The target is a 2Fe-2S ferredoxin-type domain-containing protein.

Target sequence: MTDIRRADVLDPEAPDTADPRIVVIDRDGEHHRLDWEPDQSLMEVLRDNGLPILASCGGTASCATCHVFLDPQVTAELGERSEDEQELLEETESFDTARSRLSCQVERSTALDGITVTLAPEE

Starting minibinder sequence: SVRREWERVADEVALLLRRNGFNYRIQKRLMLRWARSPRAAEKARRFFSRTAGAISRRDRRERERLRARMLFLARQLNALNQ

Backbone model:
Amino acid sequence: MTDIRRADVLDPEAPDTADPRIVVIDRDGEHHRLDWEPDQSLMEVLRDNGLPILASCGGTASCATCHVFLDPQVTAELGERSEDEQELLEETESFDTARSRLSCQVERSTALDGITVTLAPEE
Amino acid sequence: SVRREWERVADEVALLLRRNGFNYRIQKRLMLRWARSPRAAEKARRFFSRTAGAISRRDRRERERLRARMLFLARQLNALNQ
Repeated sequence: MTDIRRADVLDPEAPDTADPRIVVIDRDGEHHRLDWEPDQSLMEVLRDNGLPILASCGGTASCATCHVFLDPQVTAELGERSEDEQELLEETESFDTARSRLSCQVERSTALDGITVTLAPEE
Repeated sequence: SVRREWERVADEVALLLRRNGFNYRIQKRLMLRWARSPRAAEKARRFFSRTAGAISRRDRRERERLRARMLFLARQLNALNQ
């Protein structure tokens, strides 16, 4: 009984298994409501929905072009940034200890349903 | 000196990164900062490892040369830091 189709049959009782949804605030201040599909990192959600996020290093945490801001409680729940991510973010002009993440380093989780993601200024 | 040679190798790595589409300026600043870290060799090793797949076939030989030079210099810098 692992078929998603059967979870849909129990719709009223199983809405908590739906794909996470996020709100993205772009650099013009516009809000976008996006579904976080399986097998997407946060960076891939943004890119695949046409938001102007650049991942010039291919998601290897070797550039900062996928930099976003998350609410401080969200960043706290995600745990510590890796040393590589931390060092790279610290080199950006807009680094905010409480909010900054590289979106390529944020994996899908139902615990992230409803979060707000703000695109960082271009470097 | 070893630090001056480190800076030259970091410049060459930055040029390699530029040709491969990276935002090379931030990464160059980070590499220069590694010169004062007792973990310079580890940081360099991780960097070259995680970026290997993003470097074009044409640049692979140069990447390996620069990797070897940087790791060698990192070990010398580590010895200077005791």

All structures and outcomes here are computed predictions, and none has been checked by experiment.

## Mutant 1

Editing the binder with p.Asn23Trp + p.Lys43Arg sharply decreases predicted affinity relative to the starting design, our initial reference. In the reference, Asn23 makes a backbone hydrogen bond to target Ser56 and rests against Thr65, while Lys43 forms salt bridges with target Glu83 and Glu87. The mutant cannot be placed reliably on the target. Arginine keeps the charge, so the bulky tryptophan is a plausible but unproven cause.

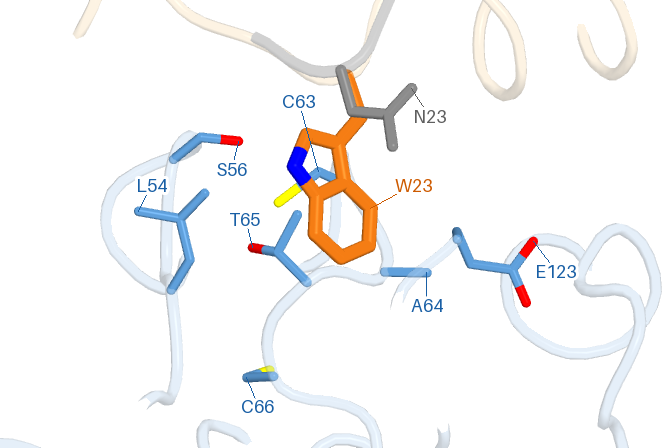
The p.Asn23Trp edit is overlaid on the reference pose near target Ser56, Thr65 and Glu123, with the old side chain gray, the new one orange and target residues blue. Here and below, any dashes link polar atoms that lie close in one sampled model; the text goes by what most predictions agree on, which may be fewer bonds.

## Mutant 2

With p.Gly21His + p.Lys43His, predicted affinity decreases. Binder loop residue Gly21 only grazes target Ser56. No dependable pose emerges, but histidine may strain that loop, and at position 43 it is short and mostly neutral, a poor partner for the target's glutamates.

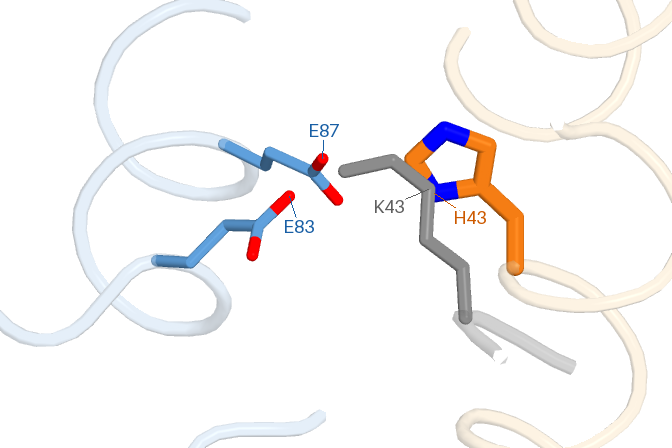
The p.Lys43His edit is shown with target Glu83 and Glu87.

## Mutant 3

The pair p.Leu30Phe + p.Arg46Ala causes a large decrease in predicted affinity. Leu30, in binder helix 2, lies against target Glu87, and Arg46, in helix 3, pairs with target Glu83 and Asp84. The new placement is uncertain. Alanine cannot make salt bridges, and phenylalanine may crowd the surface.

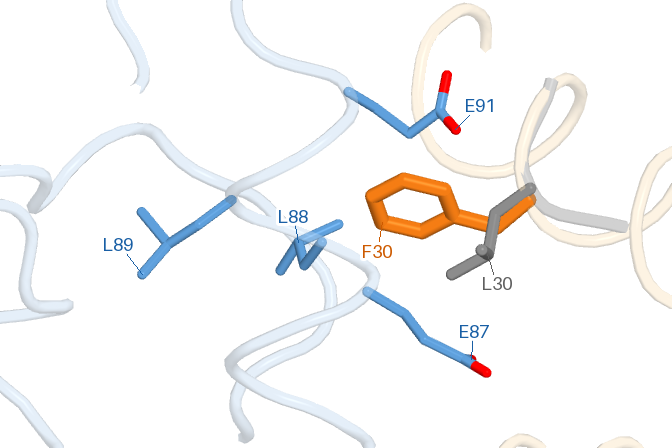
The p.Leu30Phe edit is laid onto the reference pose near target Glu87, Leu88 and Glu91.

## Mutant 4

For p.Phe22Thr + p.Ile26Asn, predicted affinity decreases steeply. The binder's Phe22 covers target Cys57 and Ser62, and its Ile26 meets target Leu88 and Glu123. Both replacements are more polar and probably give up hydrophobic packing, though the mutant has no trustworthy pose to confirm this.

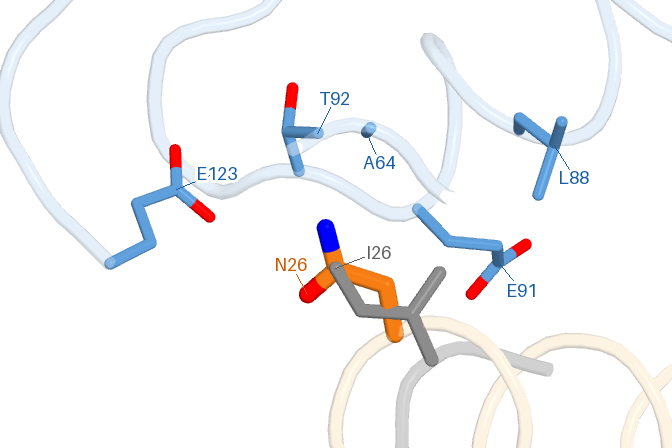
The p.Ile26Asn edit appears among target Leu88, Glu91, Thr92 and Glu123.

## Mutant 5

Combining p.Arg46Ser + p.Phe47Glu decreases predicted affinity. The binding geometry is unresolved. Serine lacks the reach and charge that binder Arg46 offers target Glu83 and Asp84. Glutamate replaces a ring that brushes target Ser62, and may be repelled by the nearby acids.

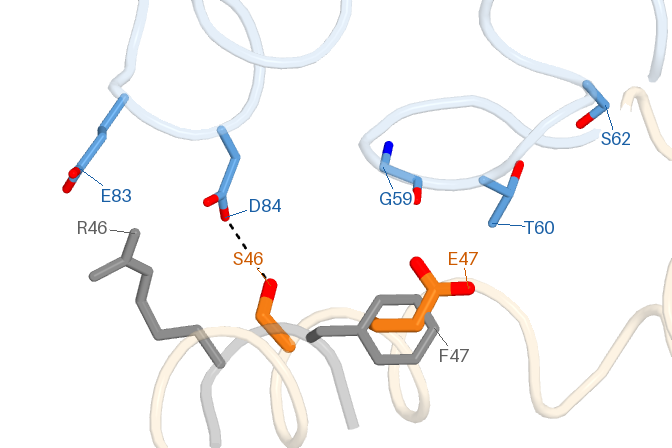
The p.Arg46Ser + p.Phe47Glu edits are shown with target Ser62, Glu83 and Asp84.

## Mutant 6

With p.Arg29Met + p.Arg39Ser comes a large decrease in predicted affinity. Binder Arg29 donates a hydrogen bond to the backbone of target Glu91, and loop residue Arg39 pairs with target Glu83. The mutant finds no reliable pose, perhaps because it loses positive charge facing an acidic helix.

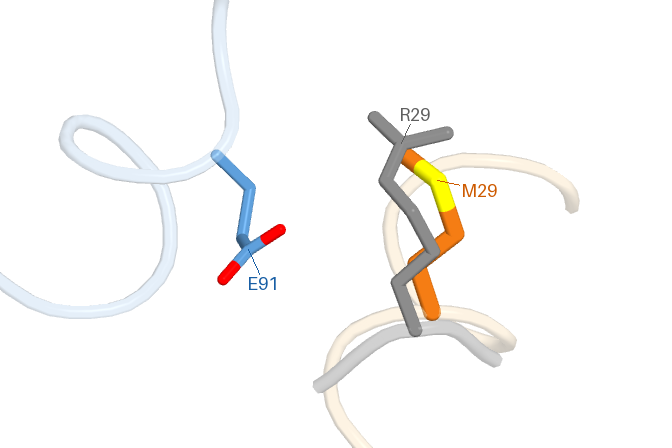
The p.Arg29Met edit is drawn beside target Glu91.

## Mutant 7

Under p.Gln27Leu + p.Arg29Tyr, predicted affinity decreases greatly. Gln27, in binder helix 2, lightly touches target Ser62 and Leu88. Leucine removes its polar tip, and tyrosine puts a rigid, neutral ring where Arg29 reaches target Glu91. Either could matter, and the new contacts are uncertain.

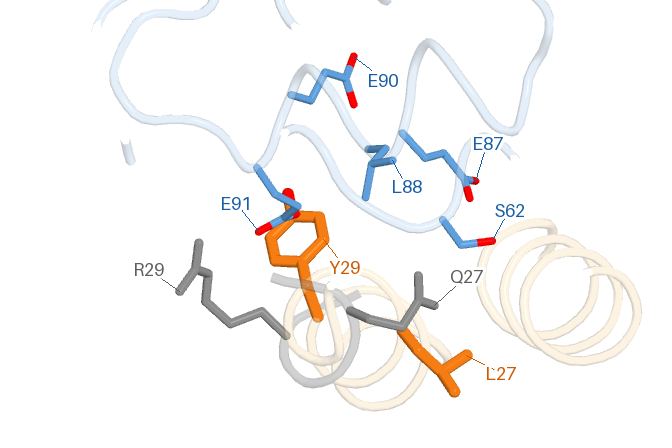
The p.Gln27Leu + p.Arg29Tyr edits are overlaid on the reference pose near target Ser62, Leu88 and Glu91.

## Mutant 8

The edits p.Arg33Tyr + p.Lys43Arg markedly decrease predicted affinity. Tyrosine cannot reproduce the salt bridge from binder Arg33 to target Glu91, and no credible pose is found. Arg43 also appears in mutant 1, so it may carry a cost despite keeping the charge.

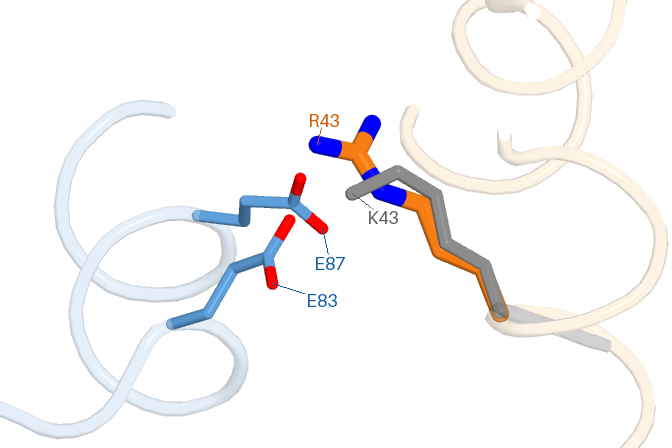
The p.Lys43Arg edit is laid onto the reference pose beside target Glu83 and Glu87.

## Mutant 9

For p.Phe22Met + p.Arg50Met, the decrease in predicted affinity is large. Arg50, in binder helix 3, hydrogen-bonds to target Ser62 and the backbone of Thr60 and Ala61, and forms a salt bridge with Asp84. Methionine cannot sustain that network, nor match the flat ring of binder Phe22. The resulting pose is unreliable.

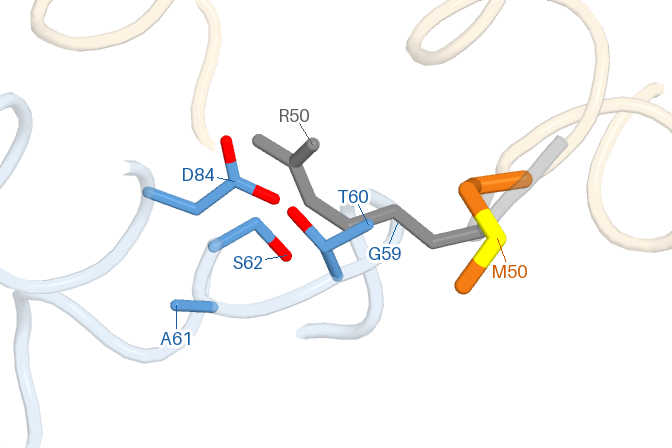
The p.Arg50Met edit is shown with target Thr60, Ala61, Ser62 and Asp84.

## Mutant 10

Introducing p.Leu30Glu + p.Arg50Gln strongly decreases predicted affinity. Placement is again uncertain. Binder Glu30 would bring negative charge against target Glu87, while Gln50 can donate hydrogen bonds but cannot form a salt bridge with target Asp84.

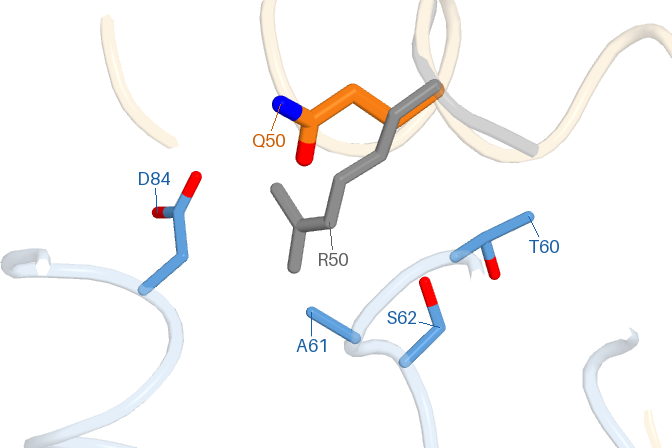
The p.Arg50Gln edit is overlaid on the reference pose near target Thr60, Ser62 and Asp84.

## Mutant 11

With p.Gln27Asn + p.Asn78Asp, predicted affinity increases greatly, and this mutant becomes the reference. The shorter binder Asn27 still grazes target Ser62 but no longer Leu88. Position 78, in binder helix 4, has no lasting target contact before or after, so the edited residues' contacts do not explain the gain.

Elsewhere, binder Phe22 picks up target Cys63, and binder Arg25 gains a salt bridge with target Glu93. Binder Arg29 now rests against target Glu91 instead of bonding to its backbone, and binder Asn23 loses its bond to target Ser56.

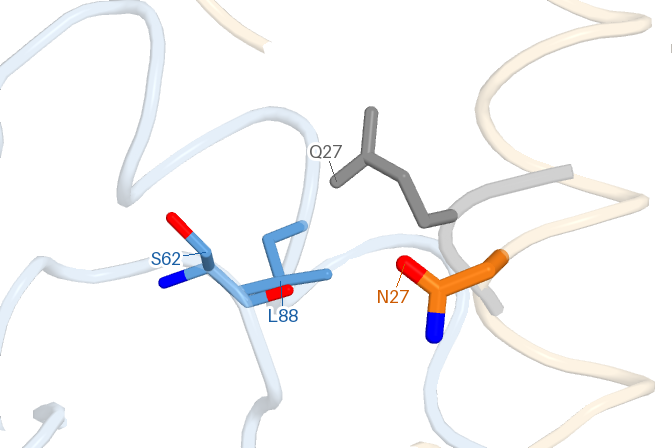
The p.Gln27Asn edit appears with target Ser62 and Leu88.

## Mutant 12

Adding p.Asn27Gln + p.Arg45Glu increases predicted affinity, making this the reference, with Asp78 retained. The restored binder Gln27 now hydrogen-bonds to the backbone of target Ser62, plausibly through its longer reach. Position 45, in binder helix 3, makes no persistent target contact either way, but its share of the gain cannot be separated. Binder Asn23 gains a hydrogen bond to the backbone of target Glu123, while binder Trp34 loses its bond to target Glu87.

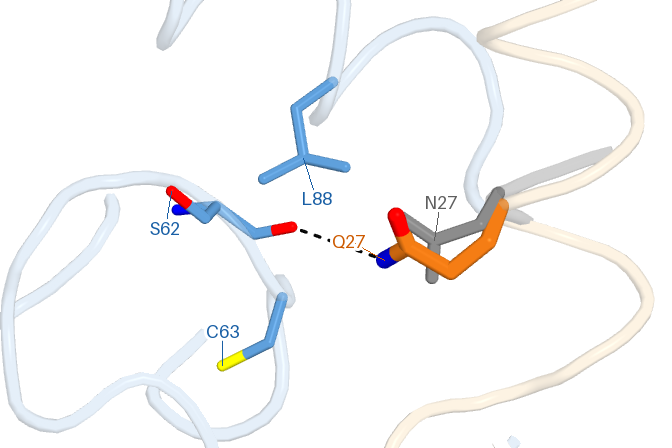
The p.Asn27Gln edit is shown with target Ser62, Cys63 and Leu88.

## Mutant 13

After p.Lys43Leu + p.Arg46Phe, predicted affinity decreases sharply. In the current reference, Lys43 pairs with target Glu83 and Glu87, and Arg46 with target Asp84. Hydrophobic replacements probably leave these acids without partners, and no convincing pose remains.

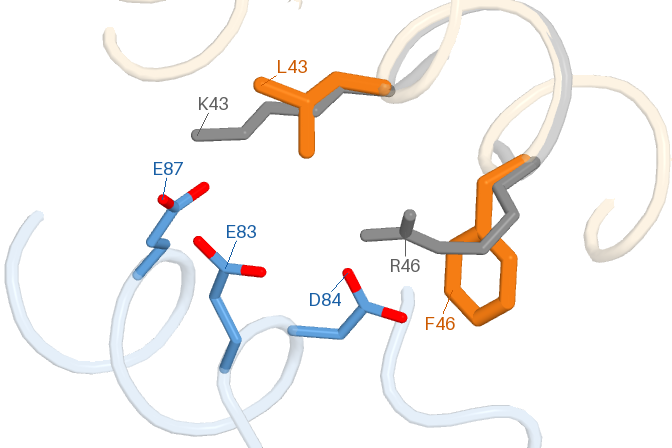
The p.Lys43Leu + p.Arg46Phe edits are laid onto the reference pose near target Glu83, Asp84 and Glu87.

## Mutant 14

The pair p.Arg25Lys + p.Ile26Val greatly decreases predicted affinity. Arg25, in binder helix 2, forms salt bridges with target Glu93 and Glu123, whereas lysine holds neither, suggesting that charge alone is insufficient. Binder Val26 keeps isoleucine's contacts with target Glu91 and Thr92 but trades Glu123 for Leu88. Binder Asn23 also releases target Glu123, a loss apparently not offset by binder Leu30 reaching target Glu91.

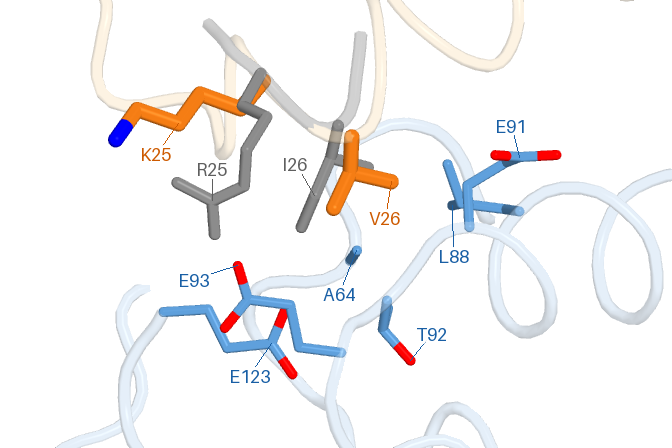
The p.Arg25Lys + p.Ile26Val edits appear with target Leu88, Glu91, Thr92, Glu93 and Glu123.

## Mutant 15

Making p.Arg39Lys + p.Ala54Gly decreases predicted affinity, although binder Arg50 gains a hydrogen bond to the backbone of target Ala61. The shorter binder Lys39 fails to keep the salt bridge with target Glu83. In binder helix 3, Ala54 sits against target Cys57, whereas glycine merely skims Ser56 and may loosen the helix.

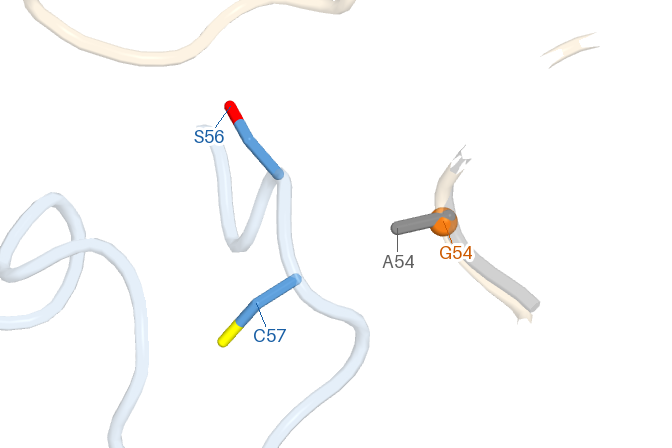
The p.Ala54Gly edit is drawn beside target Ser56 and Cys57.

## Mutant 16

For p.Gln27Thr + p.Arg33Ile, predicted affinity decreases by a wide margin. Binder Thr27 loses the hydrogen bond to target Ser62. Binder Ile33 touches target Glu91 but gives up arginine's salt bridges with Glu90 and Glu91 and its packing against Glu87. Both β-branched residues may also weaken the helix. Binder Asn23 and Leu30 lose target Glu123 and Leu88, respectively.

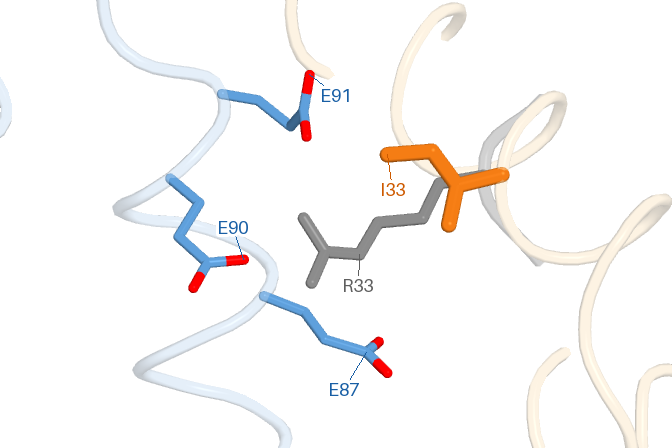
The p.Arg33Ile edit is shown with target Glu87, Glu90 and Glu91.

## Mutant 17

The edits p.Phe22Gln + p.Arg25Gly produce a large decrease in predicted affinity. Binder Phe22 spans target Ser56, Cys57, Ser62 and Cys63, whereas glutamine keeps only Ser56 and Cys57, adding a hydrogen bond to the Ser56 backbone. Binder Gly25 abandons target Glu93 and Glu123. Other contacts shift: binder Trp34 regains target Glu87, for example, while binder Arg50 loses its bond to target Ser62. The lost ring and salt bridges probably outweigh the gains.

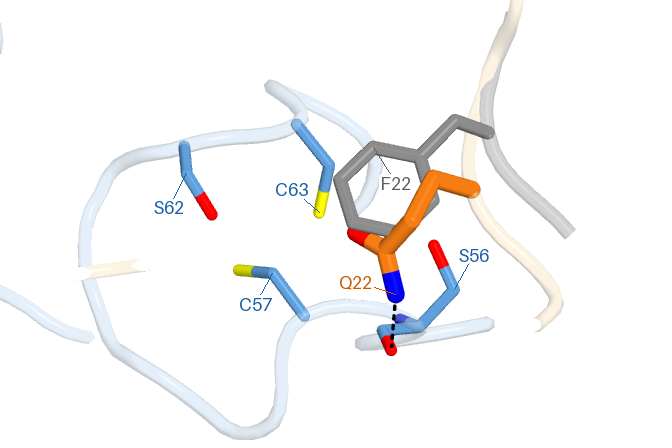
The p.Phe22Gln edit appears with target Ser56, Cys57, Ser62 and Cys63.

## What the target favors

The best design is mutant 12, with a confidently modelled interface and a large increase in predicted affinity over the start.

Final sequence: SVRREWERVADEVALLLRRNGFNYRIQKRLMLRWARSPRAAEKAERFFSRTAGAISRRDRRERERLRARMLFLARQLDALNQ

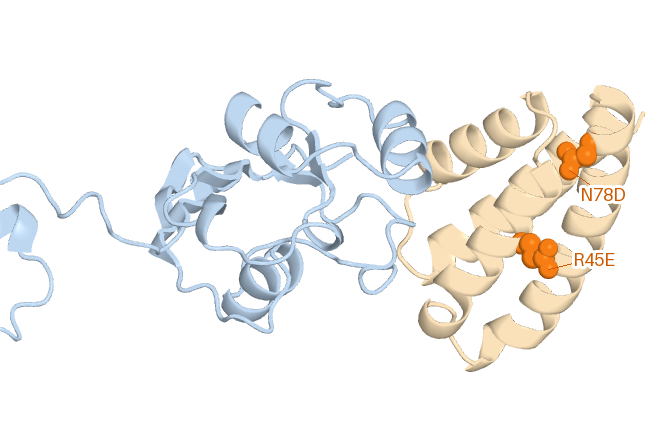
The final complex shows the target in pale blue and the binder in pale orange, with side chains that differ from the start as orange spheres.

Only p.Arg45Glu + p.Asn78Asp distinguish it from the start. Neither residue steadily contacts the target, so their joint benefit may be indirect, perhaps through the binder's fold or charge distribution.

Because edits come in pairs, individual preferences remain inferences. The predictions favor positive side chains along the target's acidic surface: binder Arg39, Lys43 and Arg46 facing Glu83, Asp84 and Glu87, Arg33 facing Glu90 and Glu91, and Arg25 facing Glu93 and Glu123. Binder Arg50 links target Asp84 to the loop at Thr60 and Ser62.

They also favor an aromatic binder Phe22 and a small Ala54 against the target's cysteine-bearing loop, with aliphatic Ile26 and Leu30 along the stretch from target Glu87 to Thr92. An amide suits binder position 27, where glutamine can reach the target's Ser62 backbone. The predictions argue against neutralizing the interface's positive residues, exchanging its arginines and lysines, placing acids opposite the target's acids, or making the hydrophobic contacts smaller or more polar.